User: The target is LSU ribosomal protein L7AE from Eubacteriales.

Target sequence: MTASSKMLSYLGFARKSGNLMRGYNTCLSLVEGGKVRLLIVAEDGAEGTKKRFRQKCAVSGTAFRIYGNSDELSRMTGGGGTVYAVTDENFANVIIREIDRTGSEGEMCNDEKGI

Starting antibody Fv, with heavy (HC) and light (LC) chains each numbered sequentially: VH: EVQLVESGGGLVQPGGSLRLSCAASGFTFSDFAMNWVRQAPGKGLEWVGEIYSKEILYTTHYAESVKGRFTISRDDSKNSLYLQMNSLKTEDTAVYYCARESWDYLLYSEEDRKYMPWGQGTTVTVSS VL: DIVMTQTPLSLSVTPGQPASISCKSSQSLLYEDGKSDLNWVLQKPGQSPQRLIYEASNRSSGVPDRFSGSGSGTDFTLKISRVEAEDVGVYYCMQTYTRYTFGQGTKLEIK

Backbone model:
Amino acid sequence: MTASSKMLSYLGFARKSGNLMRGYNTCLSLVEGGKVRLLIVAEDGAEGTKKRFRQKCAVSGTAFRIYGNSDELSRMTGGGGTVYAVTDENFANVIIREIDRTGSEGEMCNDEKGI
Amino acid sequence: EVQLVESGGGLVQPGGSLRLSCAASGFTFSDFAMNWVRQAPGKGLEWVGEIYSKEILYTTHYAESVKGRFTISRDDSKNSLYLQMNSLKTEDTAVYYCARESWDYLLYSEEDRKYMPWGQGTTVTVSS
Amino acid sequence: DIVMTQTPLSLSVTPGQPASISCKSSQSLLYEDGKSDLNWVLQKPGQSPQRLIYEASNRSSGVPDRFSGSGSGTDFTLKISRVEAEDVGVYYCMQTYTRYTFGQGTKLEIK
């Protein structure tokens, strides 16, 4: 699946501004510390990873999305991985809006803080 | 043809406030993220902060050395960028430059990316 | 924070001779298919900074071809094939991979 070019551009800006973190352990720590505004797991991420982060984000009130594939997401960060954390509220909001816009009828209700 | 002109610098006491302006012309200002960069006397360049377009909710980010004291804003109808500086310290003494973001290949054309306009600078002196 | 280290910090060159400035980053600046977010900026005496090179090797508009950039990842070089009097000033490397950080600057003088 090809992610929206706008969404990928917003991830690039989040990285350039120091507001995009990546990797399982780093993102898990940040979610548990209340530092994350949007947590993304790539669609090709492991099911256990998706489950773990869905649960952690639900507990912490962090917006959670499964979106894109690791190849296209990693291009915006210069490295591989399936888990990404956006720590800026505004970047998170515009990324969420773009993710949800590409869904024709709105977003799945698998997180309480999602828009 | 692309121009950025800073203004508003001057002499101010420690703890004081000052507002800098950057007037833009020759390009569609509202499309671009903007940056403030400073240079203390006899020192190198230091990034101060950035502000994004309305599409990205005018999001701002700051260097740690100024966070909580400086605020970047913009008025797209006036093609103007602003830096509000509060609780000024002697370490804030510098020439302040505004600069246009030009290197994002997804948002900006190759023509725009080949050119990174900087202003001429405005001097802020924080001294008792 | 990505630390940028330049060498040398000062360079005195006979007109017509080549010059070379090295820049090293504390972490890789690679992103997207081999591009590096490394720029070279010149500040001539009494002037504002001007960018010479972006993405490690691309010349900005109006920059003479005697300026060339090379390198990737963490190690970068700016070369001036033949130094001219107008090239005096302070050269900075600047990373734009995450936020901006600058090297210390290299002052180029004519001897």
């Amino acid at each position: 699946m090809t992610a929206s070019s706008k969404m990928l551009s917003y991830l690039g800006f989040a990285r350039k501004s120091g507001n995009l973190m990546r990797g399982y352990n780093t993102c898990l720590s940040l979610v548990e510390g209340g530092k994350v505004r949007l947590l993304i797991v790539a669609e090709d991420g492991a099911e256990g990873t998706k489950k773990r982060f869905r649960q952690k984000c639900a507990v912490s009130g962090t917006a959670f999305r499964i979106y894109g594939n690791s190849d296209e997401l990693s291009r915006m960060t210069g490295g591989g991985g399936t888990v990404y954390a956006v720590t800026d509220e505004n970047f998170a909001n515009v990324i969420i809006r773009e993710i949800d816009r590409t869904g024709s009828e709105g977003e799945m209700c698998n997180d309480e803080k999602g828009i | 043809e692309v121009q950025l002109v800073e203004s508003g610098g001057g002499l101010v006491q420690p703890g004081g406030s000052l507002r800098l302006s950057c007037a833009a012309s020759g390009f569609t200002f509202s499309d671009f993220a903007m940056n403030w960069v400073r240079q203390a006397p006899g020192k190198g360049l230091e990034w101060v902060g950035e502000i994004y377009s309305k599409e990205i909710l005018y999001t701002t980010h700051y260097a740690e050395s100024v966070k909580g004291r400086f605020t970047i804003s913009r008025d797209d109808s006036k093609n103007s960028l602003y830096l509000q500086m509060n609780s000024l310290k002697t370490e804030d003494t510098a020439v302040y430059y505004c600069a246009r973001e030009s290197w994002d290949y997804l948002l900006y054309s190759e023509e725009d990316r080949k050119y990174m306009p900087w202003g001429q600078g405005t001097t802020v002196t924080v001294s008792s | 924070d990505i630390v940028m280290t330049q060498t040398p910090l000062s360079l005195s060159v006979t007109p017509g001779q080549p010059a070379s400035i090295s820049c090293k980053s504390s972490q890789s600046l690679l992103y997207e298919d081999g591009k590096s977010d490394l720029n070279w900026v010149l500040q001539k005496p009494g002037q504002s900074p001007q960018r010479l090179i972006y993405e490690a090797s691309n010349r900005s508009s109006g920059v003479p071809d005697r300026f060339s950039g090379s390198g990737s990842g963490t190690d970068f070089t700016l070369k001036i094939s033949r130094v001219e009097a107008e090239d005096v000033g302070v050269y900075y490397c600047m990373q734009t991979y995450t936020r901006y950080t600058f090297g210390q600057g290299t002052k180029l003088e004519i001897k």

Reply: All structures and changes in binding here are computed predictions, not measurements.

User: What does LC Y97K do?

Reply: Predicted affinity decreases. In the parent, LC Tyr97 of CDR-L3 lies against target Arg15, hydrogen bonds to it through its own backbone, and also bonds to the backbone of target Thr77. The candidate has no reliable pose, but lysine removes the ring and may put a positive charge beside that arginine.

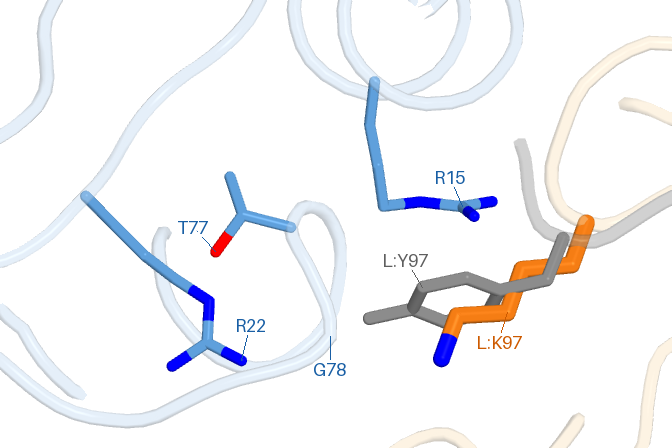
LC Y97K with target Arg15, Arg22, Thr77 and Gly78, showing the old side chain in gray, the new in orange and target residues in blue. Throughout, dashed lines are the polar contacts of just the one model drawn; the text goes by what most predictions agree on, which may be fewer bonds.

User: And HC E55Y?

Reply: Predicted binding is much weaker. HC Glu55, in CDR-H2, forms a salt bridge with target Lys6 and both touches and hydrogen bonds to target Tyr10. The new tyrosine cannot be placed with confidence, though losing the charge that pairs with the lysine is a likely cost.

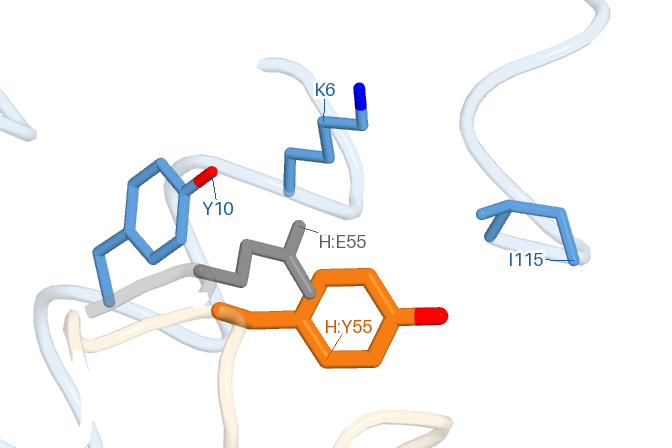
HC E55Y with target Lys6 and Tyr10.

User: What about LC Y97T?

Reply: This candidate is predicted to bind far more weakly. Its pose is uncertain. Threonine keeps a hydroxyl, but is probably too short to cover target Arg15 and reach the backbone of target Thr77 as tyrosine does.

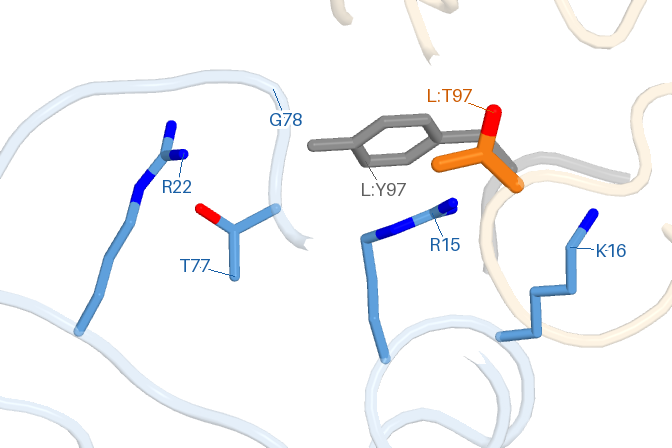
LC Y97T laid onto the parent's pose, with target Arg15, Arg22 and Thr77.

User: How does LC Y97L fare?

Reply: Predicted affinity decreases sharply, and no dependable pose emerges. Leucine offers neither a flat face for target Arg15 nor a side-chain hydrogen bond for target Thr77, which suggests that hydrophobic bulk alone is insufficient.

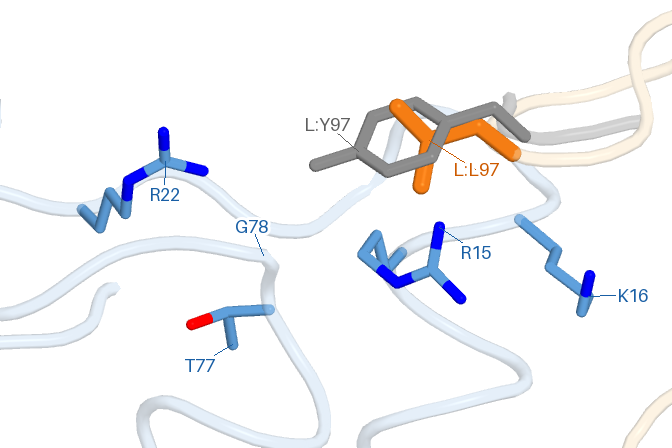
LC Y97L with target Arg15, Arg22 and Thr77.

User: And LC Y97Q?

Reply: Predicted binding is weaker, and the new contacts are unresolved. Glutamine, like lysine, costs less than threonine or leucine. Perhaps a long side chain with a polar tip partly imitates tyrosine's reach, but the parent keeps LC Tyr97.

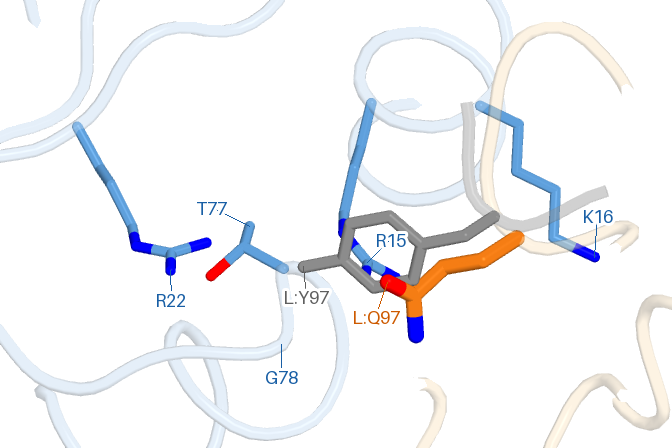
LC Y97Q with target Arg15, Arg22 and Thr77.

User: What happens with HC T59Y?

Reply: The candidate is predicted to bind more weakly. HC Thr59, in CDR-H2, hydrogen bonds to target Asn90 and nestles against it and target Phe91. There is no trustworthy pose for tyrosine, whose much larger ring may crowd this spot and disrupt the bond.

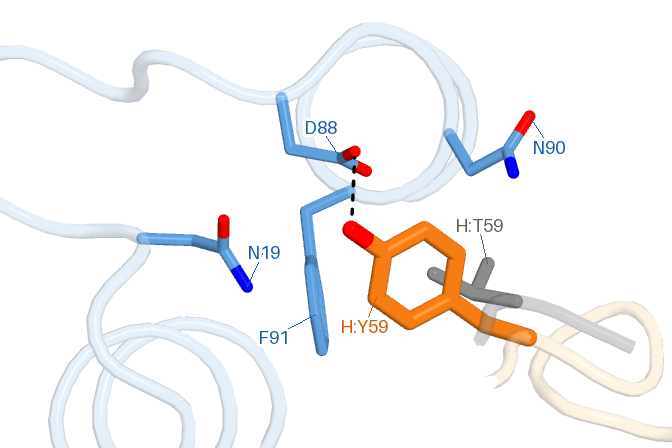
HC T59Y with target Asn19, Asp88, Asn90 and Phe91.

User: What about LC T98D?

Reply: Predicted affinity decreases greatly. LC Thr98, in CDR-L3, hydrogen bonds to the backbone of target Arg15 and rests against target Lys16. An acid might seem suited to these basic neighbours, but if the partner is a backbone carbonyl, charged aspartate cannot donate a hydrogen bond to it. Without a reliable pose, that remains an inference.

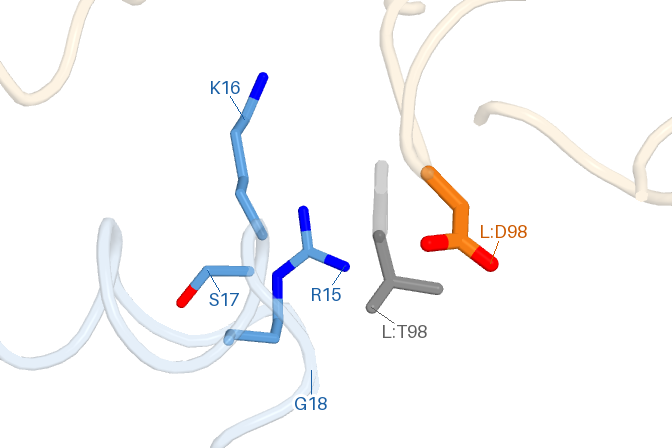
LC T98D with target Arg15, Lys16, Ser17 and Gly18.

User: How does HC Y52L compare?

Reply: Predicted binding is about the same, so the parent stays. HC Tyr52, in CDR-H2, contacts target Phe13 and Phe91, while leucine reaches only the latter. New contacts in CDR-H3 may compensate: HC Trp103 with target Gly12, HC Tyr105 with target Met76, and HC Leu106 with target Ser5.

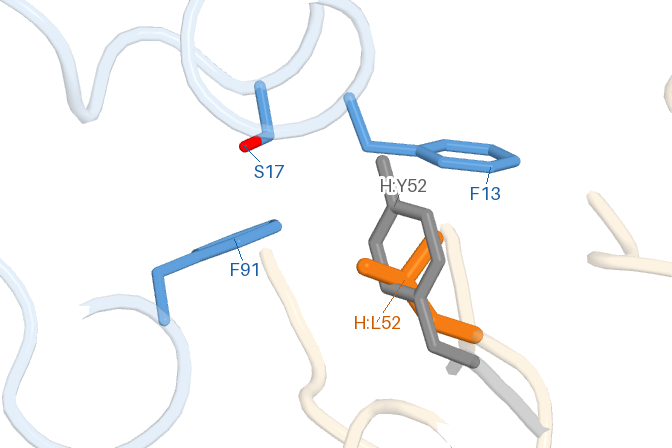
HC Y52L with target Phe13, Ser17 and Phe91.

User: And HC Y52S?

Reply: Predicted affinity decreases. The pose is uncertain, but small, polar serine probably leaves the two target phenylalanines poorly covered.

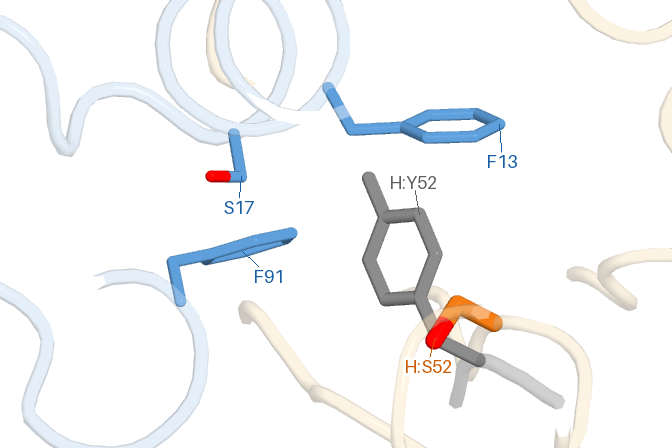
HC Y52S laid onto the parent's pose, with target Phe13, Ser17 and Phe91.

User: What does HC Y52I do?

Reply: Predicted affinity is essentially unchanged, and the parent is retained. Isoleucine touches both target phenylalanines, suggesting that an aliphatic side chain can stand in for the ring. Elsewhere, HC Glu50 gains a hydrogen bond to target Ser17, while HC Asp104 loses contact with target Phe13.

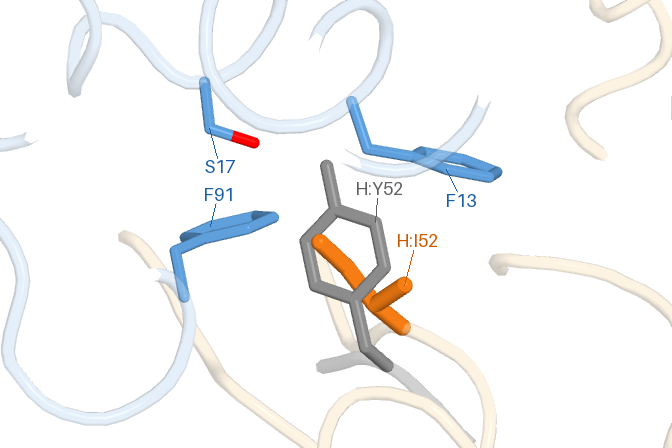
HC Y52I with target Phe13, Ser17 and Phe91.

User: And HC Y52M?

Reply: This candidate is predicted to bind more tightly and becomes the parent. Methionine keeps the contacts with target Phe13 and Phe91. In CDR-H3, HC Trp103 now meets target Gly12, HC Tyr105 meets target Met76, and HC Asp104 meets target Ser9, which HC Leu106 leaves. Flexible methionine may let the loops settle better, although leucine brings some of the same contacts without a gain.

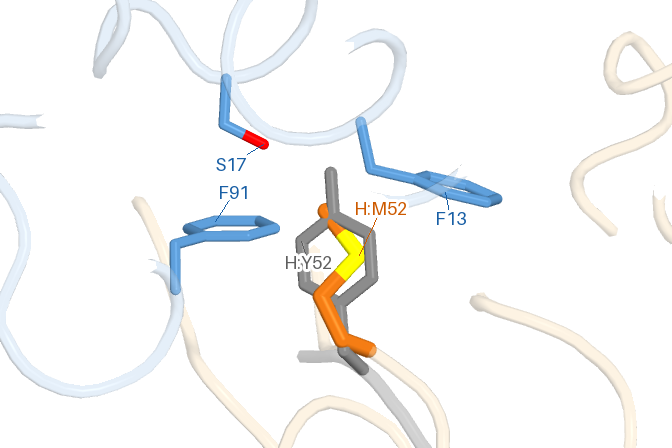
HC Y52M with target Phe13, Ser17 and Phe91.

User: What about HC T59L/LC E32Y?

Reply: Predicted binding is far weaker than the new parent's. There, HC Thr59 touches and hydrogen bonds to target Asn90, and LC Glu32 of CDR-L1 lies against target Arg75. The replacements remove a hydroxyl and a complementary negative charge. Either could matter, but they come together and yield no reliable pose, so their effects cannot be separated.

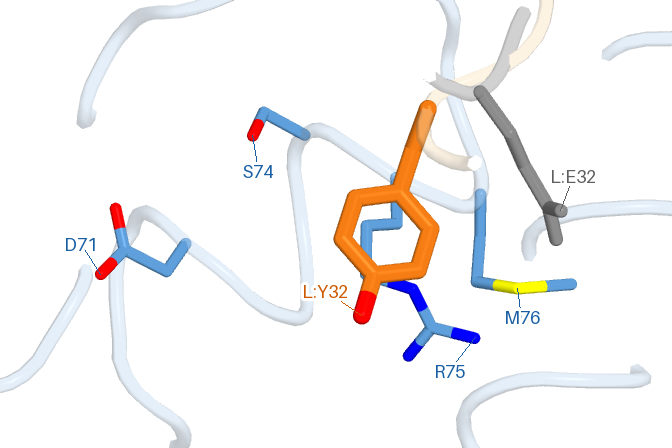
LC E32Y laid onto the parent's pose, with target Ser74, Arg75 and Met76.

User: How does HC Y105P/LC T98I fare?

Reply: Predicted affinity increases, and both replacements join HC Met52 in the parent. HC Tyr105 rests on target Met76, whereas proline has no persistent target contact in this candidate. LC Thr98 hydrogen bonds to the backbone of target Arg15, whereas isoleucine only grazes target Arg15, Lys16 and Gly18. These contacts do not explain the gain. Proline might stiffen CDR-H3 in a useful shape, but neither replacement can be credited alone.

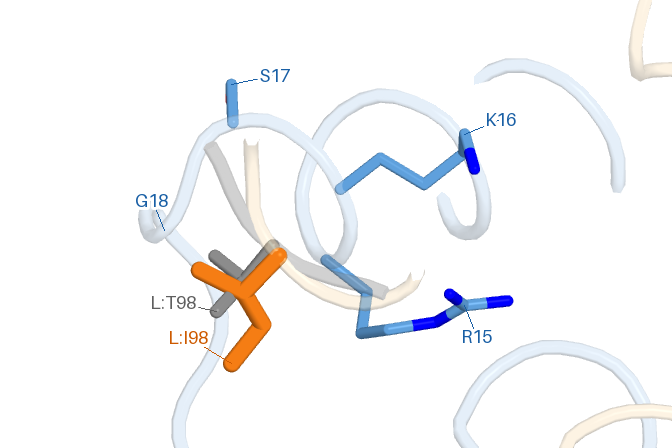
LC T98I with target Arg15, Lys16, Ser17 and Gly18.

User: What happens with HC L57G?

Reply: There is a large decrease in predicted affinity. HC Leu57, in CDR-H2, sits against target Asn90 and Val94, while glycine just brushes the asparagine. HC Thr59 also stops packing against target Asn90, and HC Trp103 against target Met76. Removing the side chain probably both uncovers the target helix and loosens the loop.

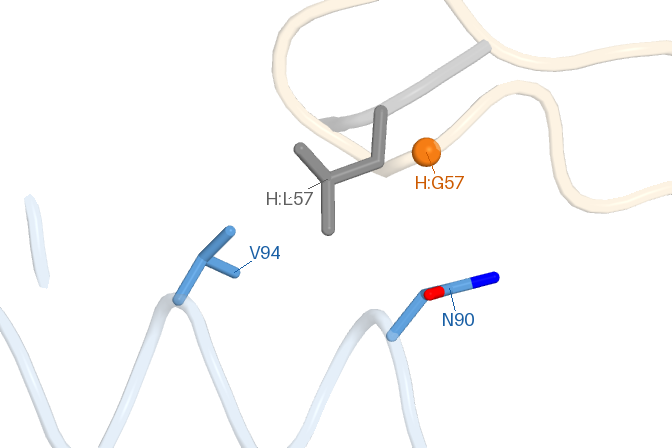
HC L57G with target Asn90 and Val94.

User: And HC I56D/LC T96K?

Reply: The pair is predicted to bind much more weakly. In the parent, HC Ile56 of CDR-H2 fits against target Tyr10, Phe13 and Phe91, and the backbone of LC Thr96 in CDR-L3 hydrogen bonds to target Lys16. Aspartate may bury a charge among aromatic rings, and lysine may be repelled by the basic patch. The pose is unresolved, and either or both could be responsible.

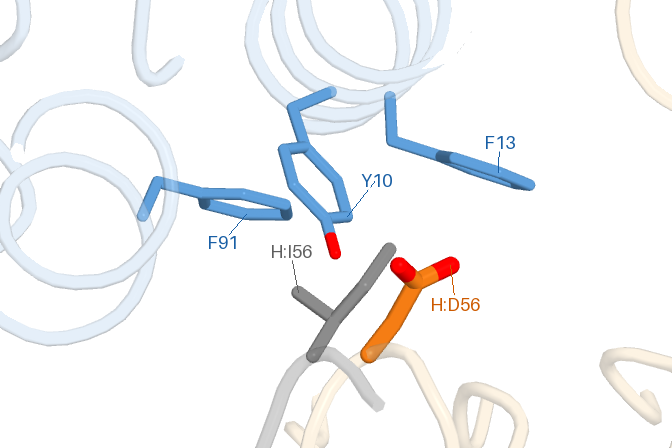
HC I56D with target Tyr10, Phe13 and Phe91.

User: What does HC M52Y do?

Reply: Predicted binding is stronger, making this candidate the parent. The restored tyrosine contacts target Phe13 and Phe91, just as methionine does. HC Glu101 gains contact with target Phe13 and HC Leu107 with target Lys6, while HC Ile56 and HC Leu107 both leave target Phe13. These exchanges do not clearly explain the gain. Since methionine is favored before HC Y105P/LC T98I and tyrosine afterwards, the preference seems to depend on the surrounding loops.

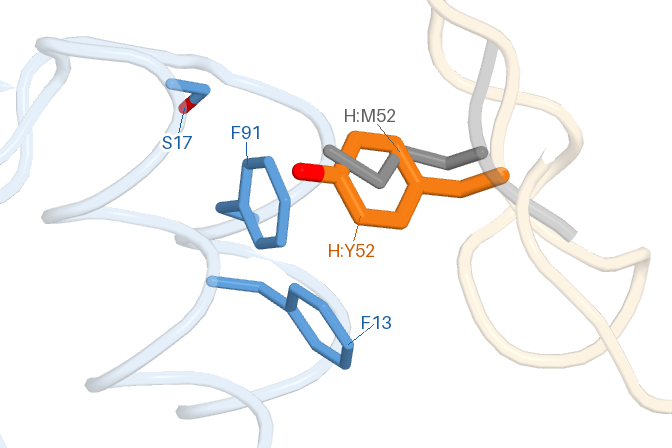
HC M52Y with target Phe13, Ser17 and Phe91.

User: Which design is best overall?

Reply: The best is this latest parent, which differs from the start only by HC Y105P/LC T98I and is predicted to bind far more tightly.

Its sequence: VH: EVQLVESGGGLVQPGGSLRLSCAASGFTFSDFAMNWVRQAPGKGLEWVGEIYSKEILYTTHYAESVKGRFTISRDDSKNSLYLQMNSLKTEDTAVYYCARESWDPLLYSEEDRKYMPWGQGTTVTVSS VL: DIVMTQTPLSLSVTPGQPASISCKSSQSLLYEDGKSDLNWVLQKPGQSPQRLIYEASNRSSGVPDRFSGSGSGTDFTLKISRVEAEDVGVYYCMQTYIRYTFGQGTKLEIK

Its interface is modelled with confidence. Here HC Pro105 does touch target Met76, HC Trp103 spans target Gly12, Phe13, Lys16 and Met76, and LC Glu32 forms a salt bridge with target Arg75. Hydrogen bonds absent at the start link HC His61 to target Asp88, HC Asp104 to target Ser9, and LC Tyr97 to target Arg22. Most added contacts come from unchanged residues, so the replacements may act indirectly.

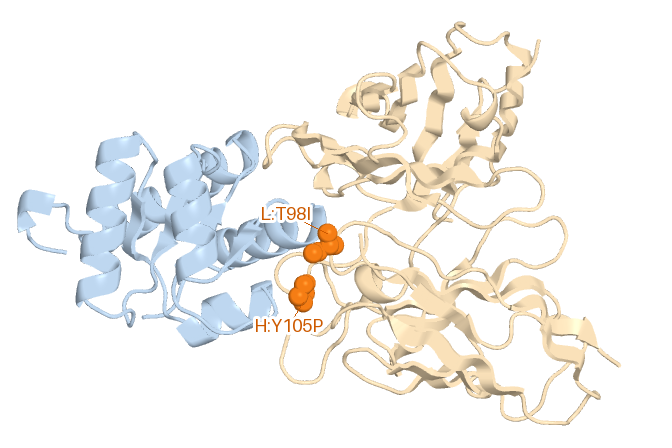
The final complex, with the target pale blue, the binder pale orange, and the side chains from HC Y105P/LC T98I as orange spheres.

User: What does this target want from a binder?

Reply: The predictions favor hydrophobic cover for target Tyr10, Phe13, Phe91 and Val94. That means tyrosine or methionine at HC position 52, depending on context, together with HC Ile56, HC Leu57 and HC Trp103. At the edges of this patch, they favor acidic HC Glu55 for target Lys6 and small, hydrogen-bonding HC Thr59 for target Asn90.

On the target's basic surface, the models pair LC Asp37 with target Arg15 and Lys16, and LC Glu32 with target Arg75. CDR-L3 adds backbone hydrogen bonds from LC Thr96, Tyr97 and Arg99, and tyrosine is preferred at LC position 97 over every alternative tried. HC Pro105 and LC Ile98 are favored as a pair.

The predictions argue against serine at HC position 52, glycine at HC position 57, tyrosine at HC positions 55 or 59, and the pairs HC T59L/LC E32Y and HC I56D/LC T96K. They also disfavor aspartate at LC position 98, despite the positive charges nearby.